A binder for this site on Immunity protein 10 from Paenibacillus has to satisfy two kinds of chemistry at once. The target's strands display hydrophobic and aromatic side chains, which favor burial, while the neighboring loops carry acidic and polar groups, which need new partners when they lose contact with water.

The target sequence is: MKTLLHANFLYAQIDEEIDVLMIGFADDEFDTQEYILLQKTLNPNEEDMEAGFDKVHITYNGESQSLYGGIKKFVVTRNRIEIILNEEASEILNSQAVIEINYDQDKTDINEFQNYFIQLFSNEKDVYYFDF

The starting binder is a nanobody (VHH): EVQLVESGGGLVQPGGSLTLSCAASGSSISTYTMAWYRQAPGKKRELVAGILRNGSAFRMDSVKGRFTISRDNAKNSVYLQMNSLRAEDTAVYYCAASFGFFTIADYWGQGTLVTVSS

Co-folded model of the target and the binder:
Amino acid sequence: MKTLLHANFLYAQIDEEIDVLMIGFADDEFDTQEYILLQKTLNPNEEDMEAGFDKVHITYNGESQSLYGGIKKFVVTRNRIEIILNEEASEILNSQAVIEINYDQDKTDINEFQNYFIQLFSNEKDVYYFDF
Amino acid sequence: EVQLVESGGGLVQPGGSLTLSCAASGSSISTYTMAWYRQAPGKKRELVAGILRNGSAFRMDSVKGRFTISRDNAKNSVYLQMNSLRAEDTAVYYCAASFGFFTIADYWGQGTLVTVSS
């Protein structure tokens, strides 16, 4: 079983004043009902690292369904992303262990996001996969 | 068109809490994504937290879960609960309304000053 999100709106930016990378996937830009938000502090201090705040923060449909860490694999293809979660993460997000984000490859060039995905997982070997 | 007026700012000691309020008039906030931004002296304005039309809220990682946004469409109001305040939270806080997720805000309040100092 998979949790499905059809993403008609994809967004990424780095706020350089606070060194936060943010990547968003939403079903609709203006009337959003379902979304995933991925965030990372790019230059965490020692206190952040001790607290686990150096890991990717994932939000699914609201801050009550969010956590740091828990992503085992992040697999990007031309028309979808699969996020494979550990058990704790799927329970907190109220999702299946695999979240599939679908996007129309004719409207979305996911290659434009590759540098953001690389930065998101830069300190987590064996998590990010790019399969075209 | 919506007009936004913030209140609740003030002087607070580190570790303290404040609740900011944003009262809207002119039209209902029920059709907007509502957000709080802040601007510290010498810095660019930054998004702090947002809340979608359906009530789904998010916060920016810069506040590390210390702030909670909420909305009350019946009172046409938005709130920011700020806990565990630190000196770096000192800023003018702005209420904002936008038509979409992560779009530039279309309407802004005048701001309310929060000062965190011992």

All structures and binding effects described here come from computation, not from measurement. Residues are numbered sequentially along each chain, without an antibody numbering scheme. Each step changes the baseline, meaning the best binder so far, and is compared with it.

## Step 1: F58→N and F102→I

Both phenylalanines rest against target L37, F58 from CDR2 and F102 from CDR3, and F102 also reaches target Y11 and M22. With asparagine and isoleucine in their places, predicted affinity falls sharply. No reliable pose emerges. Removing two rings from one hydrophobic patch may leave it poorly covered, though neither change can be blamed alone.

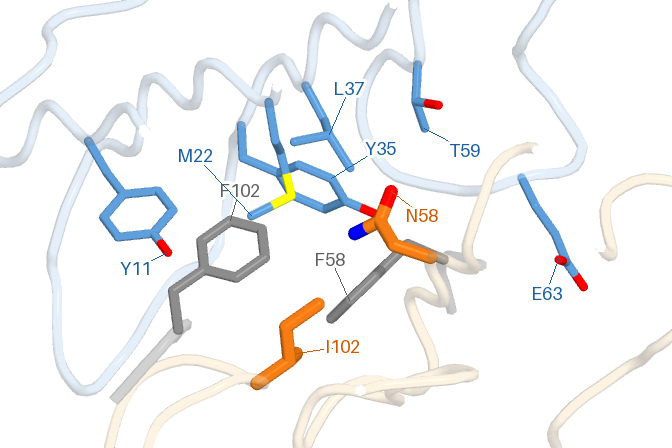
F58→N and F102→I are overlaid on the baseline pose, with old side chains gray, new ones orange and target residues, including Y11, M22 and L37, blue. Here and below, any dashes link polar atoms that lie close in one sampled model; the text counts only contacts that most of the models share.

## Step 2: A57→T and R59→K

Binder A57 hydrogen-bonds through its backbone to target Y35 and E63, while binder R59 bonds to target H57 and, through its backbone, Q39. Computed binding goes down with threonine and lysine, and the binder's placement is uncertain. Threonine may crowd a close backbone contact, or lysine may fail to reproduce arginine's hydrogen bonding.

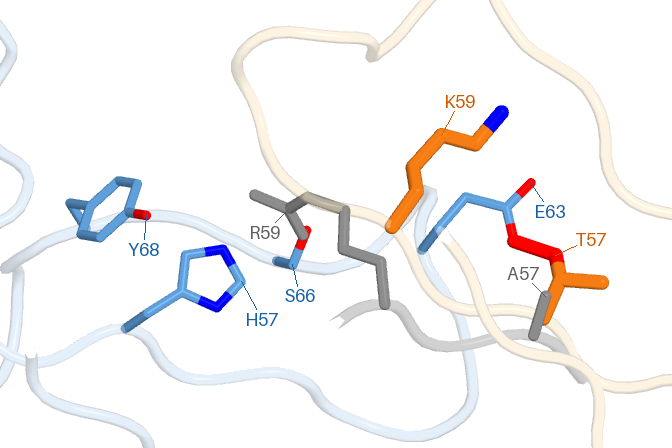
A57→T and R59→K appear with target H57, E63, S66 and Y68.

## Step 3: F101→R and F102→V

Binder F101 lies against target A26, E29 and Y35 and shares a backbone hydrogen bond with E29. Its neighbor F102 covers target Y11, M22 and L37. Arginine and valine make the modelled interaction much weaker, leaving no dependable structure. A charge among nonpolar groups and a shortened hydrophobic side chain could both be costly.

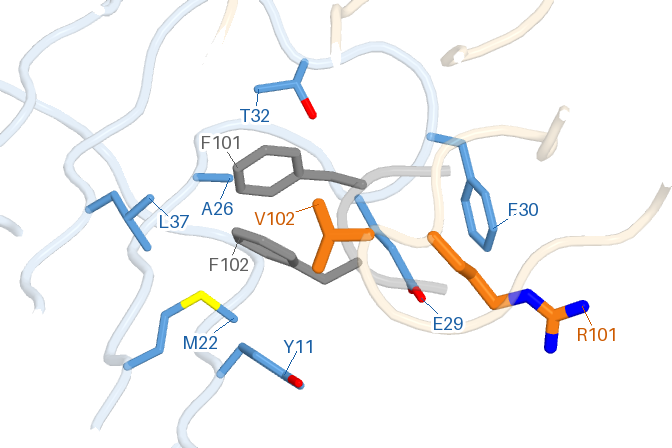
F101→R and F102→V are laid onto the baseline pose near target Y11, M22, E29 and L37.

## Step 4: R59→K and T103→L

Lysine replaces the arginine that bonds to target H57, and leucine replaces the threonine touching target E29. Predicted binding is weaker, and the new contacts cannot be assigned. Sharing R59→K with step 2 casts suspicion on lysine, but neither step isolates it.

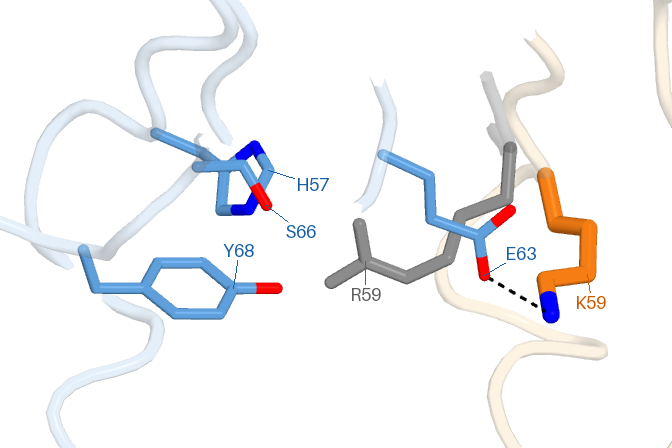
R59→K is shown beside target H57, E63, S66 and Y68.

## Step 5: F102→L

Leucine takes the place of the ring that contacts target Y11, M22 and L37. Predicted affinity rises, and this variant becomes the baseline. L102 keeps target Y11 and M22 but gives up L37, and binder S62 loses its contact with target I18. Lost contacts do not explain a gain, but perhaps the smaller side chain lets CDR3 settle more comfortably.

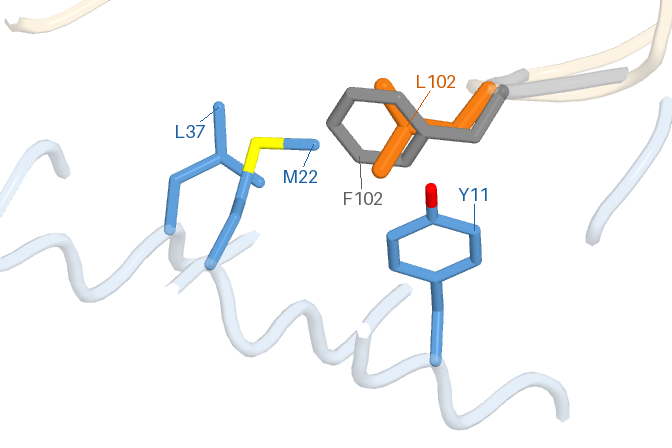
F102→L is shown with target Y11, M22 and L37.

## Step 6: F101→Y

In the new baseline, binder F101 sits among target F9, A26, Y35 and L37. Tyrosine adds a hydroxyl to its ring. Computed binding goes down steeply, with no trustworthy pose. This largely nonpolar pocket probably offers the hydroxyl too little room or no hydrogen-bond partner.

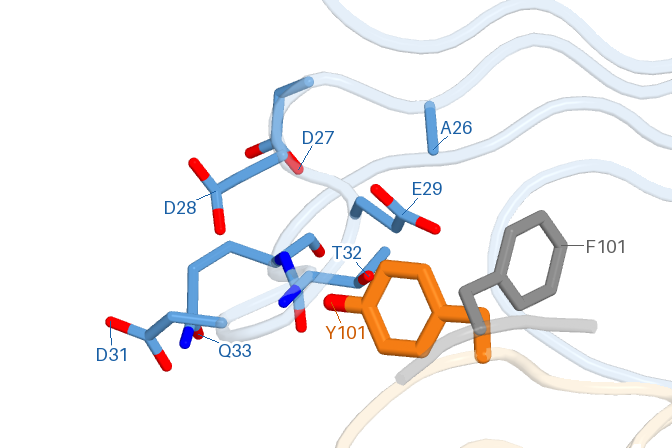
F101→Y is overlaid on the baseline pose near target A26, E29 and T32.

## Step 7: L52→Y and G100→F

Aromatic rings replace binder L52, which leans on target T32 and Y35, and G100, which only grazes target E29 and F30. The modelled interaction gets far weaker, and its geometry is unresolved. Either ring might be too bulky, and losing glycine could also restrict the shape of CDR3.

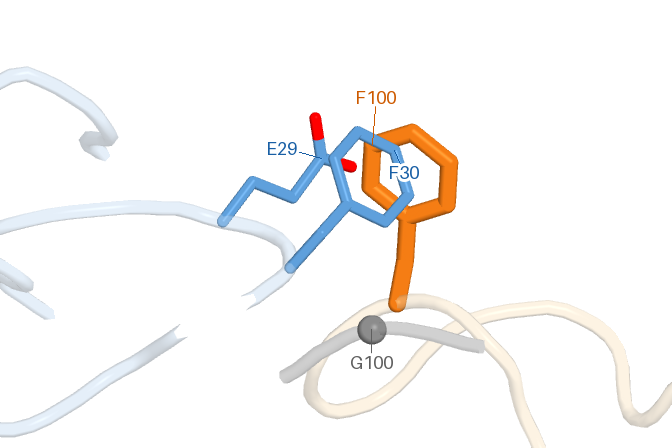
G100→F is laid onto the baseline pose beside target E29 and F30.

## Step 8: F101→Q

Glutamine puts a flexible amide where the binder's ring meets target F9, A26, Y35 and L37. Predicted affinity falls a long way. There is no reliable complex to inspect, but together with step 6 this suggests that the pocket disfavors polar groups, whether or not they come on a ring.

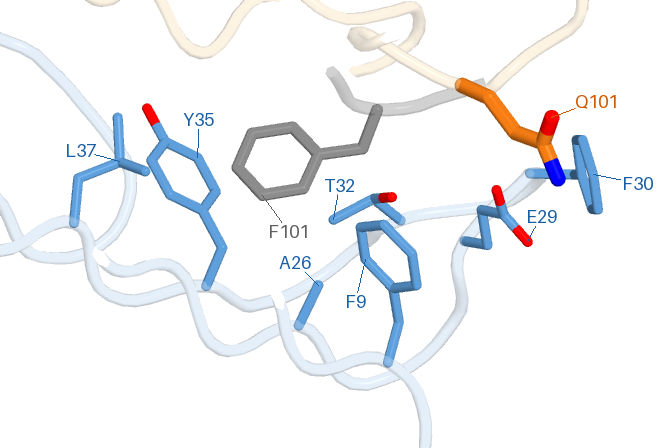
F101→Q is overlaid on the baseline pose among target F9, A26, Y35 and L37.

## Step 9: L52→W and R59→Y

Binder L52 touches target T32 and Y35, and in this baseline R59 forms a salt bridge with target E63. With tryptophan and tyrosine, predicted binding is much weaker and no clear pose emerges. Tyrosine cannot supply the positive charge, and tryptophan may overfill the leucine's space.

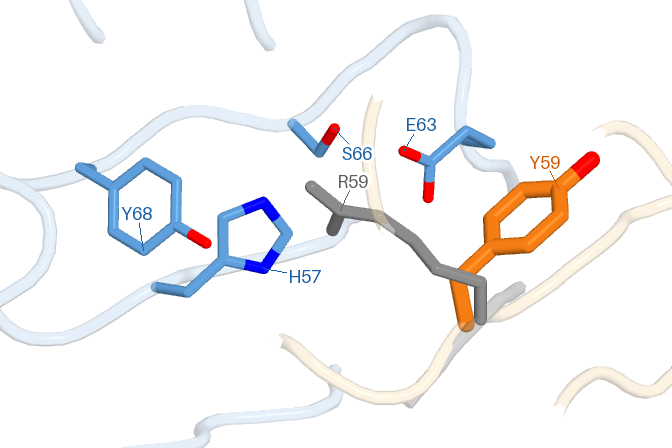
R59→Y is laid onto the baseline pose near target H57, E63 and Y68.

## Step 10: F101→M and I104→P

Methionine replaces the ring lying against target F9, A26, Y35 and L37, and proline replaces I104, which has no lasting target contact. Computed binding goes up substantially, and both changes enter the baseline.

M101 keeps the backbone hydrogen bond to target E29 and nestles against T32, Y35 and L37, while P104 makes no steady contact. Binder S62 regains target I18, and binder T103 now reaches target F30. Methionine may fit well because it is both flexible and nonpolar, and proline may hold the loop in a useful shape, but their contributions cannot be separated.

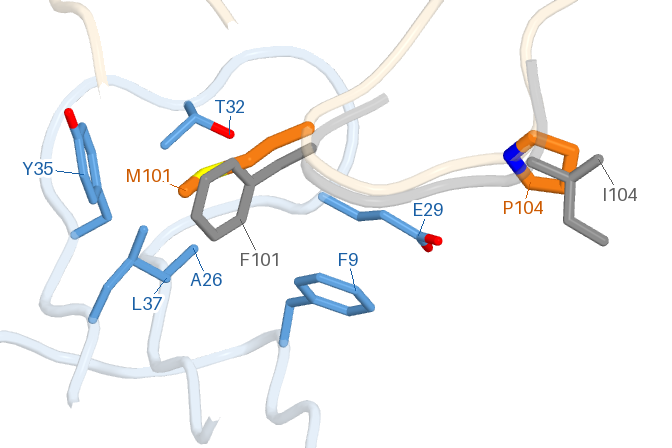
F101→M and I104→P appear with target F9, A26, E29, T32, Y35 and L37.

## Step 11: N54→Y

Binder N54, in CDR2, only brushes target T32 and Q33. When it becomes tyrosine, the modelled interaction gets much weaker and the binder cannot be placed reliably. Such light contacts do not explain the loss, although the loop may need a small residue for its turn.

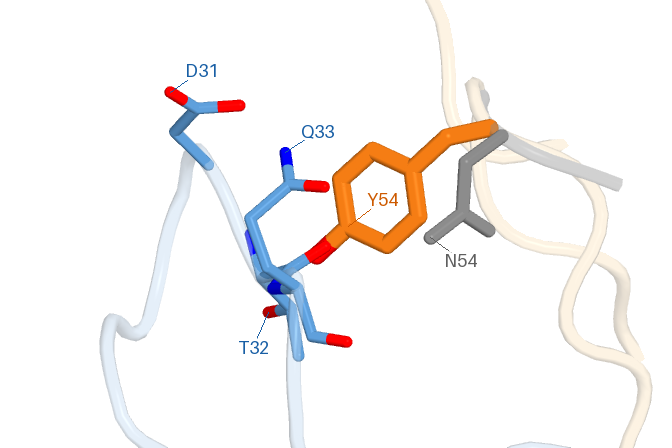
N54→Y is overlaid on the baseline pose beside target D31, T32 and Q33.

## Step 12: M101→H and T103→V

Histidine replaces the methionine against target T32, Y35 and L37, and valine replaces the threonine against target E29 and F30. Predicted affinity falls sharply, without a convincing pose. A poor fit for polar histidine would agree with steps 6 and 8, though the loss of threonine's hydroxyl may also matter.

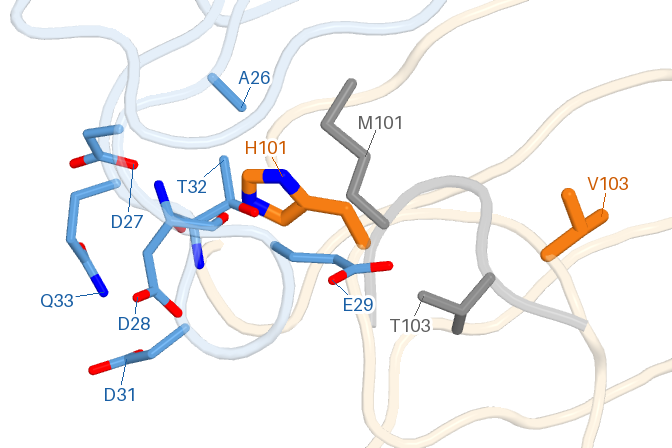
M101→H and T103→V are laid onto the baseline pose near target A26, E29 and T32.

## Step 13: R53→N and F58→K

Binder R53 forms a salt bridge with target D31, and binder F58 covers target L37. With asparagine and lysine, computed binding goes far down, and the arrangement is uncertain. The likely costs are a lost charge pair and a new charge beside a hydrophobic residue.

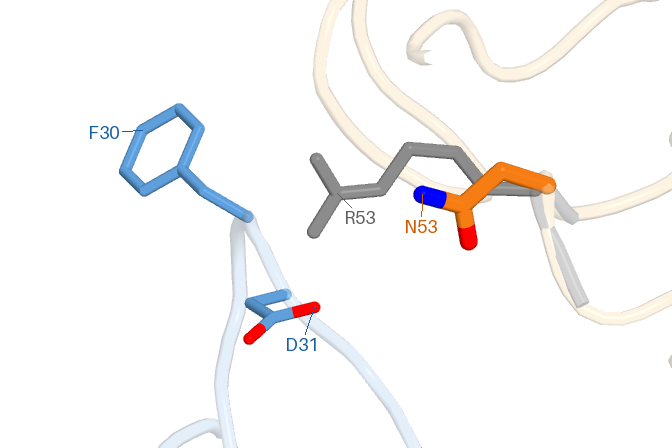
R53→N is overlaid on the baseline pose beside target F30 and D31.

## Step 14: R59→Y and M101→F

Tyrosine replaces the arginine that now engages both H57 and E63 of the target, and phenylalanine returns where methionine meets target T32, Y35 and L37. Predicted binding is far weaker, with no dependable contacts to read. Since earlier baselines accommodate F101, losing the arginine is the stronger suspect, but both changes may contribute.

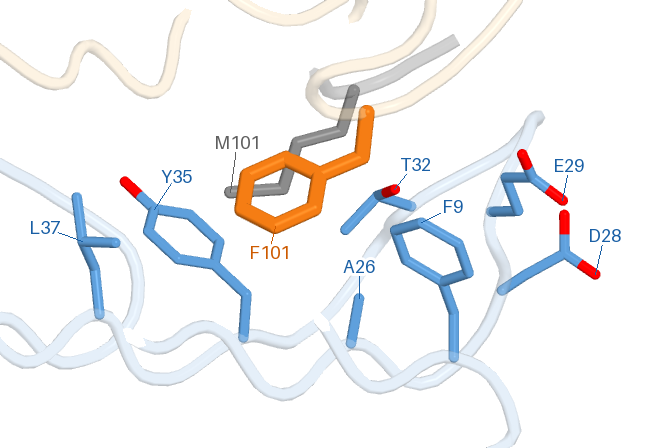
M101→F is shown among target F9, A26, T32, Y35 and L37.

## Step 15: L52→I and R53→K

Isoleucine replaces the leucine on target T32 and Y35, and lysine replaces the arginine paired with target D31. The modelled interaction gets stronger, and both changes are kept. I52 holds the same partners, K53 retains the salt bridge and hydrogen-bonds to the backbone of target F30, and binder F99 gains contact with that same F30. The pair probably refines the fit while preserving hydrophobicity and charge.

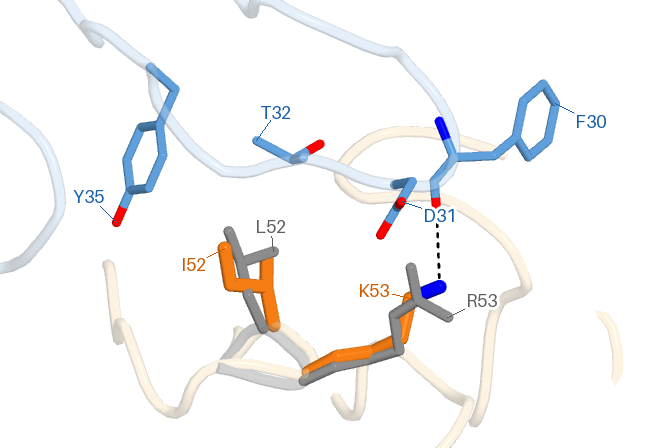
L52→I and R53→K appear with target F30, D31, T32 and Y35.

## What the target asks of a binder

The best design overall carries L52→I, R53→K, F101→M, F102→L and I104→P. Its interface is modelled with confidence, and its predicted binding is far stronger than that of the start.

Its sequence is: EVQLVESGGGLVQPGGSLTLSCAASGSSISTYTMAWYRQAPGKKRELVAGIIKNGSAFRMDSVKGRFTISRDNAKNSVYLQMNSLRAEDTAVYYCAASFGMLTPADYWGQGTLVTVSS

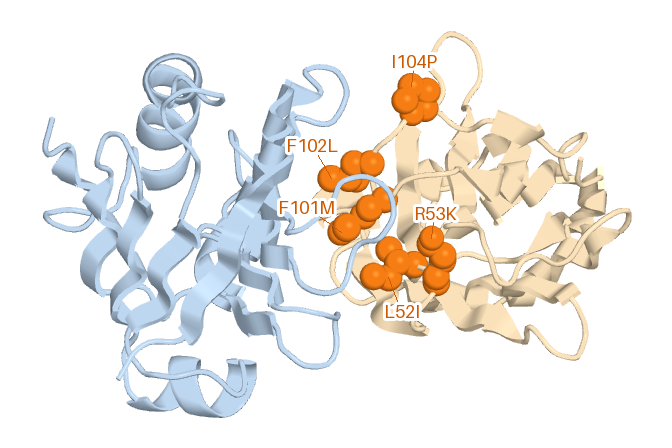
The final complex shows the target in pale blue and the binder in pale orange, with side chains that differ from the start as orange spheres.

Over the target's strands, the predictions favor nonpolar side chains: binder M101 against target Y35 and L37, L102 against Y11 and M22, and F58 against L37. A compact aliphatic residue at binder position 52 suits target T32 and Y35, and proline is accommodated at binder position 104.

At the acidic loops they favor positive charge, with binder K53 facing target D31 and binder R59 facing target E63 while also bonding to H57 and Y68. Binder S56 and A57 add hydrogen bonds to the target loop from N61 to E63, and framework D61 bonds to target Q39, T41 and Y68, although no step tests these individually.

The predictions argue against polar side chains at binder position 101 and tyrosine at 54. Less firmly, because the evidence comes from paired changes, they disfavor aromatic bulk at 52 or 100, β-branched residues at 102, polar replacements for F58 and giving up the arginine at 59.